Q: The target is the ribonuclease P protein component from Thermicanus: MRIHRLKKSKDFSLTLKRGRSIADSSLVIYYKKNEESIPFRVGFSVGKKVGKAVERNYYKRILREMMRKYSLRIKNGYDLVIIARVGVREKGYQEIENSLLKLLKKASLLKGDFMV

The starting binder is a nanobody, numbered sequentially along its chain: EVQLVESGGGLVQAGGSLGLSCSASGLIVEKNFVGWYRQAPGKQREFVARIFSSGDANYADTVKGRFTISRDNAKNTVYLQMNSLKPEDTAVYYCSSEGTSHKSYWGQGTLVTVSS

Here is the predicted structure of the unmutated complex.
């Protein structure tokens, strides 16, 4: 069990309202510094235009698995919310994973010396 | 043991049509996330289409409107109907069961060549 979820709706909302954001056609990442988030905390959402429940659950699940996969490379001390946008419908798993990594890097959320 | 076997590849003229099949054993296509990918010479494998348990489908932008993914649950088979084929559709086409636990199953691939 390698990731901590944003469990409370208020923490999720605070990250959206007070955090910074970065986006592409597939994803939005909201992030807010929180020194107590060691390890980092992450919440997931899927836009309603992406699809019905089965589709949204698929995208939420793969994003959760990707964040688990990269958990040791992500900076601590942050609350993150990752939102799937309609563009994910046109992309495979690897393309979505590449989008996630690019956005994390651009937001300076990846640990520097461990990045390759 | 999971096995995915693609068939239906071949040589076809630009503007033509071709149907691919993916027969599955060891998993139930209705209960999994099954899709098609393709890899052209010298390029990375790219997403083509995915079908959900609900029957809803997602498509890469490059094939939307020309390709149709479908499923026959009784035969445990997924299909890809490819219409209005272009030389750019030339690739090895792979059937895949997209997993969430770092494990995916892939077929051996079937070659589609679209002549100009």
């Amino acid at each position: 069990m390698r990731i901590h979820r944003l469990k409370k709706s208020k923490d999720f909302s605070l990250t959206l309202k007070r955090g910074r954001s970065i986006a592409d056609s597939s994803l939005v990442i909201y992030y807010k510094k929180n020194e107590e988030s060691i390890p980092f905390r992450v919440g997931f959402s899927v836009g309603k235009k992406v699809g019905k429940a089965v589709e949204r659950n698929y995208y939420k699940r793969i994003l959760r698995e990707m964040m688990r996969k990269y958990s040791l490379r992500i900076k601590n001390g942050y609350d993150l919310v990752i939102i799937a946008r309609v563009g994910v419908r046109e992309k495979g798993y690897q393309e979505i994973e590449n989008s996630l990594l690019k956005l994390l890097k651009k937001a300076s959320l990846l640990k520097g010396d461990f990045m390759v | 043991e999971v096995q995915l076997v693609e068939s239906g590849g071949g040589l076809v003229q630009a503007g033509g049509s071709l149907g691919l099949s993916c027969s599955a054993s060891g998993l139930i296509v209705e209960k999994n996330f099954v899709g098609w990918y393709r890899q052209a010479p010298g390029k990375q494998r790219e997403f083509v289409a995915r079908i959900f348990s609900s029957g809803d489908a997602n498509y890469a932008d490059t094939v939307k409107g020309r390709f149709t993914i479908s499923r026959d649950n009784a035969k445990n088979t997924v299909y890809l109907q490819m219409n209005s084929l272009k030389p750019e559709d030339t690739a090895v086409y792979y059937c895949s069961s997209e997993g969430t636990s770092h494990k995916s199953y892939w077929g051996q691939g079937t070659l589609v060549t679209v002549s100009s």

A: All structures and binding effects discussed here are model predictions, not experimental findings.

Q: What consequence do the binder mutations F52K and D56Q have for binding?

A: Predicted binding becomes much weaker. In the starting design, CDR2 residue F52 rests against target V54, E55, Y58 and Y59, while D56 sits near the like-charged E55. The variant has no reliable pose, but losing the ring may outweigh any relief from repulsion. The starting design remains the baseline.

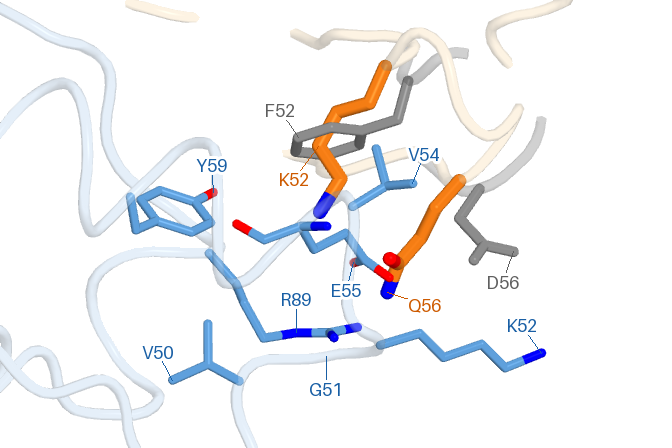
F52K and D56Q overlaid on the earlier pose near target V54, E55 and Y59, with old side chains gray, new ones orange and target residues blue. In every panel, a dashed line is a polar contact in that particular model; some don't hold up in repeat predictions, and the text doesn't count them.

Q: How would you characterise the impact of F52N and H102Q on the bound state?

A: The modelled complex is greatly destabilised, and no dependable pose emerges. H102 in CDR3 only grazes target E65, so the likelier cause is trading the broad F52 ring for a small polar amide.

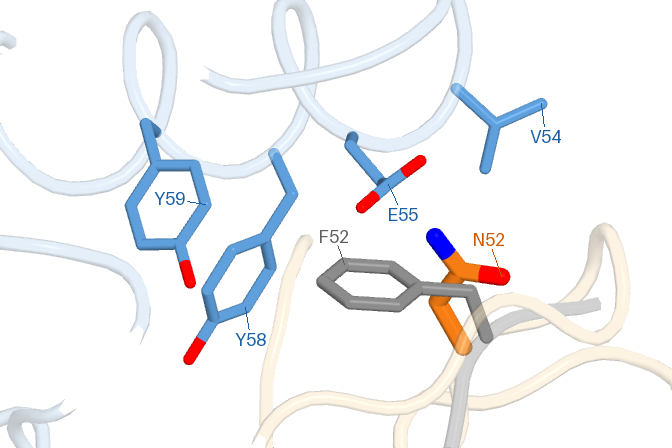
F52N overlaid on the earlier pose, beside target V54, E55, Y58 and Y59.

Q: Are F33V and R50K expected to increase affinity?

A: Yes, a large increase is expected, and this design becomes the baseline. In CDR1, V33 keeps the phenylalanine's contact with target Y58 but not with R61. In CDR2, K50 retains hydrogen bonds to target Y59 and the K91 backbone while letting go of Y58. These lost contacts do not explain the gain, and neither mutation can be credited alone.

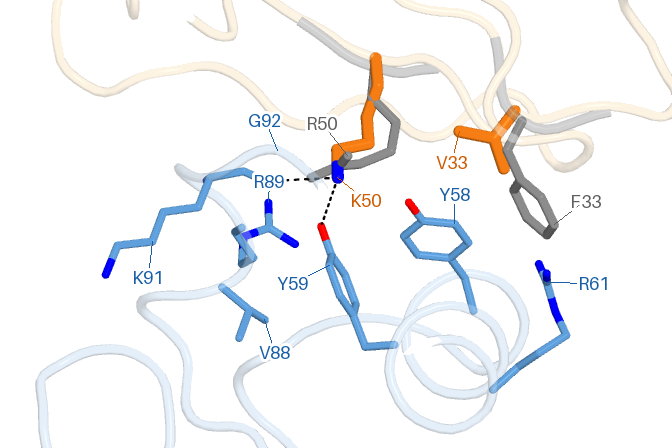
F33V and R50K with target Y58, Y59, R61 and K91.

Q: Would K50F, F52V and E98L be a gain or a loss for binding?

A: A large predicted loss. The binder adopts a different pose: F50 lies against target Y58, R61 and I62, without the lysine's hydrogen bonds, and V52 meets target Y93 instead of the patch F52 covers. In CDR3, L98 touches target Y58 and bonds to it through the binder backbone, replacing the glutamate's bond. The original CDR2 contacts may help set the binder's orientation.

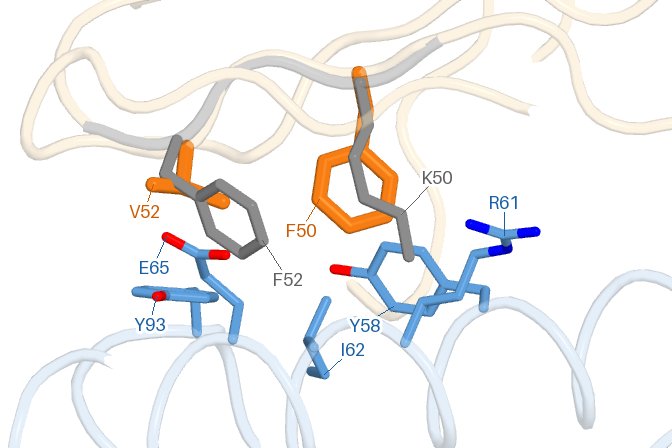
K50F and F52V near target Y58, R61, I62 and Y93, with the old binder overlaid on the new pose.

Q: What do F52Q, N58D and Y59F in the binder's CDR2 do to binding?

A: It is predicted to become much weaker. Q52 keeps only target E55 from the ring's patch. D58 loses the asparagine's hydrogen bond to E55 but forms a salt bridge with target R89, and binder position 59 stays peripheral. New polar links from binder S54, D56 and A57 apparently cannot replace the lost packing.

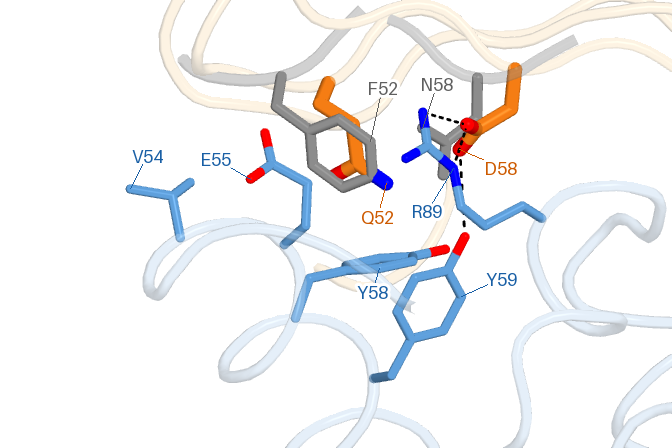
F52Q and N58D with target E55, Y58, Y59 and R89.

Q: How do F52E and T100H affect the bound state?

A: It is strongly destabilised in the prediction, with no trustworthy pose. T100 in CDR3 only brushes target R61 and E65. F52E seems more suspect, since it removes the ring and would put a negative charge beside target E55.

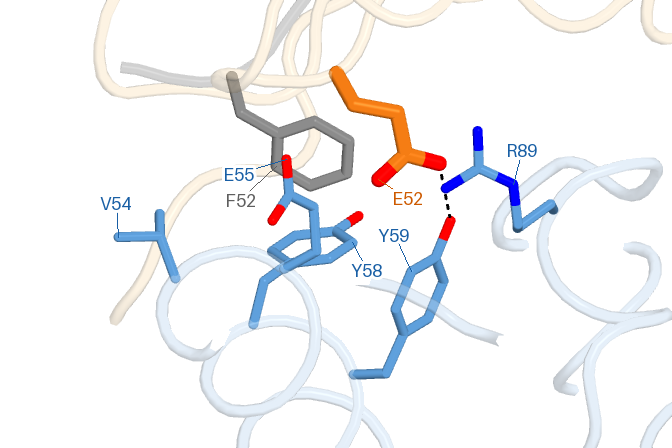
F52E with target V54, E55, Y58 and Y59.

Q: Should the binder mutations F52S and Y59E raise affinity?

A: No; a large decrease is expected. S52 hydrogen-bonds to target E55 but leaves V54, Y58 and Y59, while binder E59 merely skims target E90. Binder N58 also loses its hydrogen bonds, although K50 and S54 gain others. Serine is probably too small to stand in for the ring.

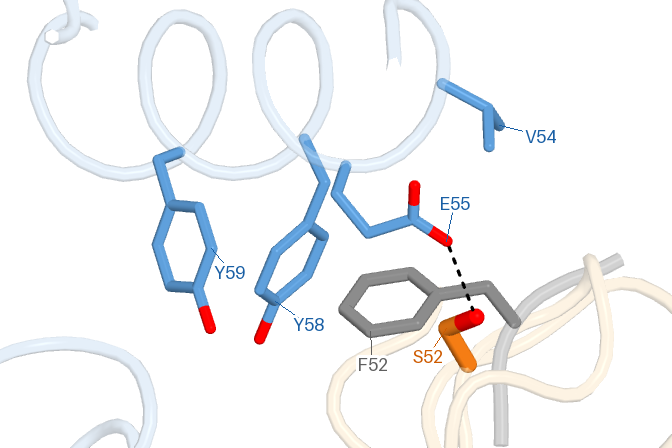
F52S with target V54, E55, Y58 and Y59.

Q: Would K50R, T100S and H102P be a gain or a loss?

A: A predicted gain, and all three enter the baseline. The restored R50 bonds to target Y59 and the K91 backbone, just as lysine does. S100 and P102 give up faint target contacts, while the backbone of nearby G99 gains a hydrogen bond to target R61. Proline restricts backbone motion and may help settle CDR3, though its effect is not isolated.

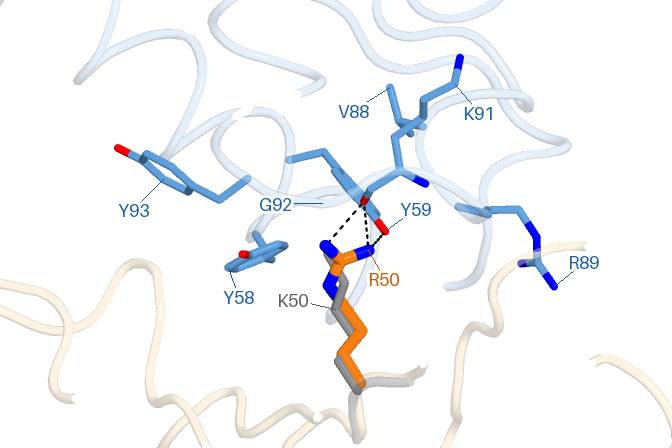
K50R with target Y58, Y59 and K91.

Q: What consequence do S54R and D56Y have for binding?

A: Computed binding becomes much weaker. In the baseline's CDR2, S54 sits against target V54, and D56 forms a salt bridge with target K52 despite lying near E55. The variant cannot be placed reliably; two bulky side chains may crowd this turn, and tyrosine cannot keep the salt bridge.

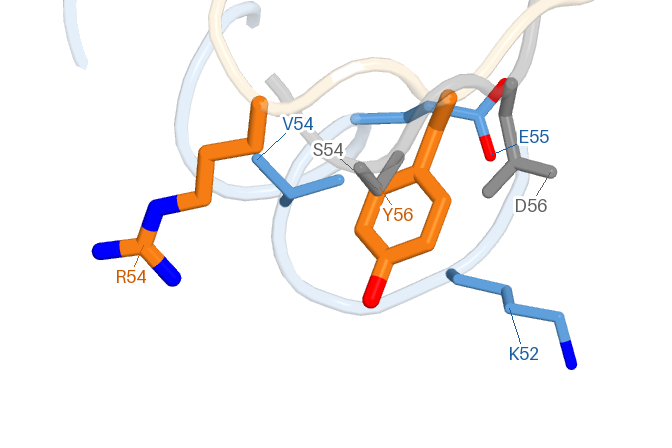
S54R and D56Y with target K52, V54 and E55.

Q: How would you describe the impact of R50V, S53R and N58Y on the complex?

A: It is predicted to be greatly destabilised, and its pose is uncertain. Binder R50 and N58 both hydrogen-bond to target Y59, and reach the target's K91 backbone and E55 respectively, whereas S53 hardly meets target V54. Dismantling that polar network is a plausible cause.

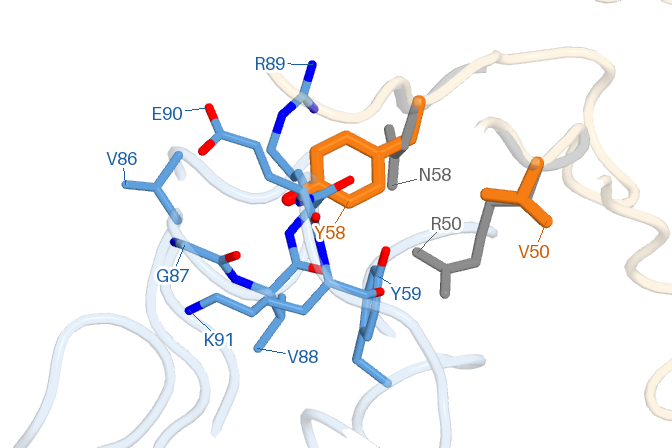
R50V and N58Y overlaid on the earlier pose, near target Y59, R89 and K91.

Q: Are D56S and E98I expected to increase affinity?

A: Yes, an increase is expected, and both join the baseline. S56 gives up the salt bridge to target K52 but replaces repulsion from E55 with a hydrogen bond. Binder S54 also bonds to E55, as N58 releases it. Where E98 only grazes target Y58, I98 bonds to it through the binder backbone and nestles against target Y93. Charge relief and hydrophobic packing could both contribute.

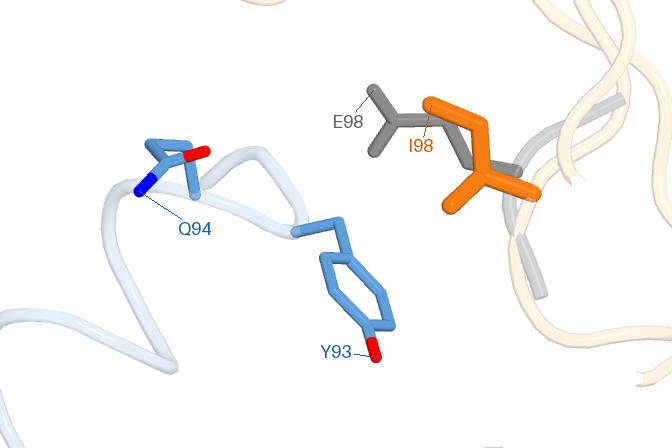
E98I with target Y93 and Q94.

Q: Would S53A and G99D help or hurt binding?

A: They hurt predicted binding badly. Binder position 53 still scarcely reaches target V54, and D99 keeps the backbone bond to target R61. P102 gains contact with target E65, but I98 loses its bond to target Y58. Glycine may allow a CDR3 shape that larger residues disturb.

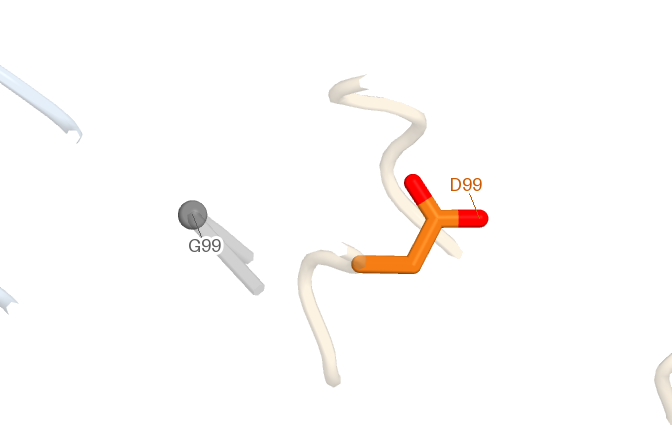
G99D, with the old binder overlaid on the new pose and no target residue near enough to draw.

Q: What happens to binding with S56R and Y59S in the binder?

A: It becomes much weaker in the model, with no reliable pose. Arginine might seem a good partner for target E55, but it may be too long for the spot where S56 makes its hydrogen bond. Binder Y59 only brushes target R89 and E90, though it could support the nanobody's own structure.

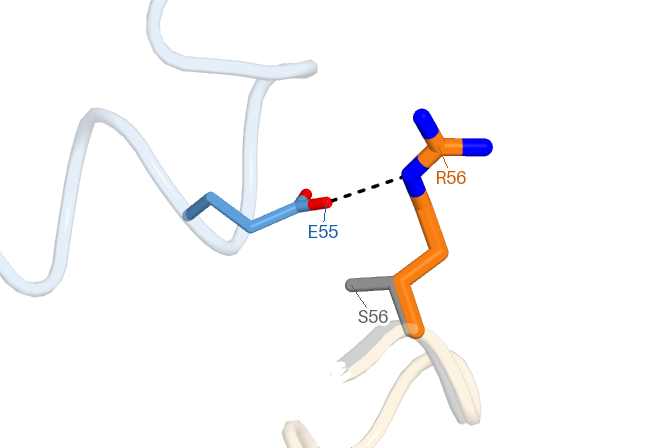
S56R with target E55.

Q: What is the impact of R50I and I98T on the bound state?

A: The computed complex is strongly destabilised. I50 cannot make the arginine's hydrogen bonds and only just reaches target Y58 and Y59. T98 bonds to target Y58 but loses the packing against Y93, and framework K64 no longer lies against target E90. Both mutations probably remove something useful.

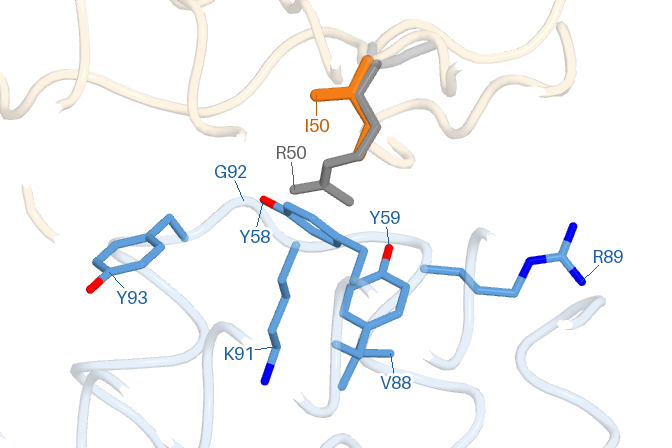
R50I with target Y58, Y59 and K91.

Q: Should S54L and G99R increase affinity?

A: No; a large decrease is expected. Leucine cannot reproduce the hydrogen bond from S54 to target E55, and arginine would add bulk and positive charge where the G99 backbone meets target R61. Without a dependable pose, both explanations are tentative.

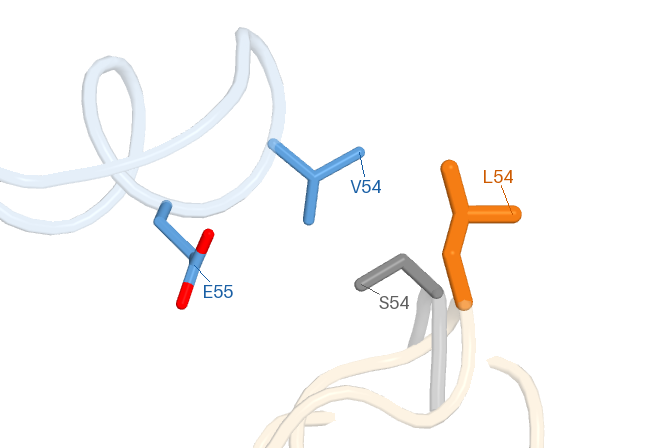
S54L with target V54 and E55.

Q: Would S54G, I98E and G99D be a gain or a loss?

A: A large predicted loss. G54 loses the bond to target E55 and most contact with V54. E98 engages target Y58 but leaves Y93, and D99 lacks the glycine's backbone bond to target R61. The added acids form no salt bridge with R61, so little seems to offset these losses.

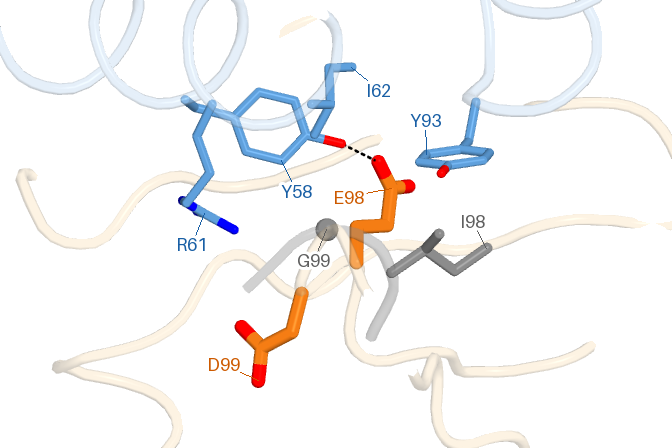
I98E and G99D with target Y58, R61, I62 and Y93.

Q: What consequence do the binder mutations N58F and Y59R have?

A: Predicted binding becomes weaker. F58 lies against target E55 and R89 but lacks the asparagine's hydrogen bond to target Y59. Binder R59 stays at the margin, near target R89 and E90. Extra packing by binder S56 and D61 apparently does not make up for the missing bond.

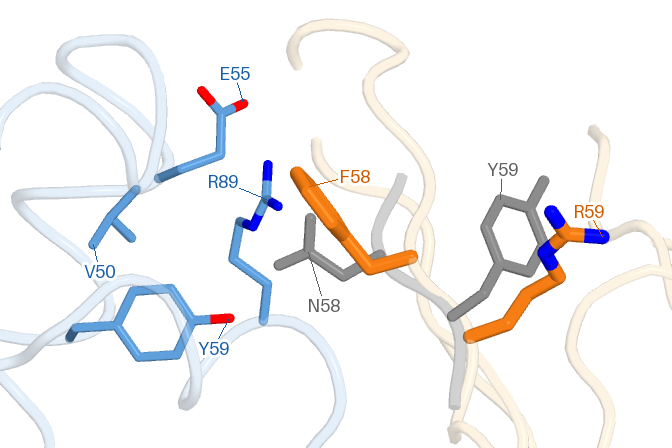
N58F and Y59R with target E55, Y59 and R89.

Q: How would you characterise the impact of R50Y and F52L on the bound state?

A: It is greatly destabilised in the prediction, and no clear pose emerges. Tyrosine probably cannot bridge target Y59 and the K91 backbone as R50 does. Leucine is hydrophobic but lacks the flat face that F52 lays against the target helix.

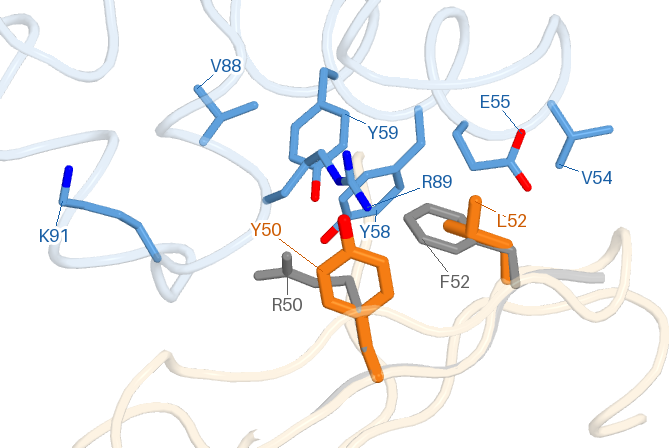
R50Y and F52L overlaid on the earlier pose, near target V54, Y58, Y59 and K91.

Q: Which design is best overall?

A: The baseline carrying F33V, D56S, E98I, T100S and H102P, which is predicted to bind far better than the starting design: EVQLVESGGGLVQAGGSLGLSCSASGLIVEKNVVGWYRQAPGKQREFVARIFSSGSANYADTVKGRFTISRDNAKNTVYLQMNSLKPEDTAVYYCSSIGSSPKSYWGQGTLVTVSS

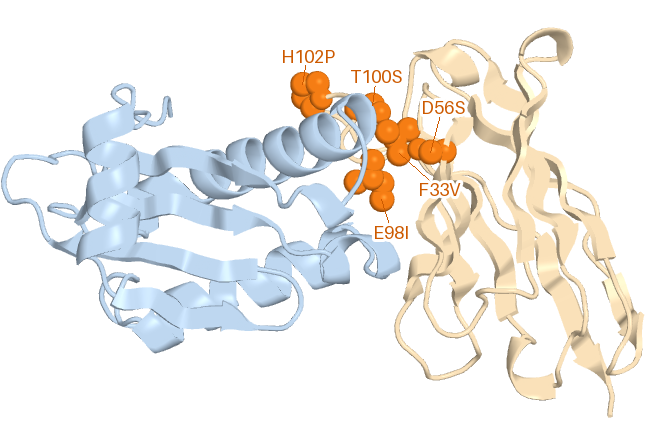
The whole final complex, with the target pale blue, the binder pale orange and side chains that differ from the start as orange spheres.

Q: What does this target want from a binder?

A: The predictions favor a CDR2 that combines an aromatic ring with well-placed hydrogen bonds. Binder F52 covers target V54, E55, Y58 and Y59. Arginine or lysine at binder position 50 reaches target Y59 and the K91 backbone, supported by N58, and small serines at 54 and 56 bond to target E55.

Around that core, they favor binder V33 against target Y58, a hydrophobic I98 against target Y93, and glycine at 99, whose backbone meets target R61. Framework residues Y37, F47 and K64 engage the target's E90 to Y93 stretch, including a salt bridge from K64 to E90, though no mutation tests them.

The predictions disfavor designs that replace F52 or G99, put bulky residues at 54 or 56, or exchange the hydrogen-bonding side chains at 50 and 58 for aliphatic or aromatic ones. Because every design changes several residues together, these preferences for individual positions remain inferences.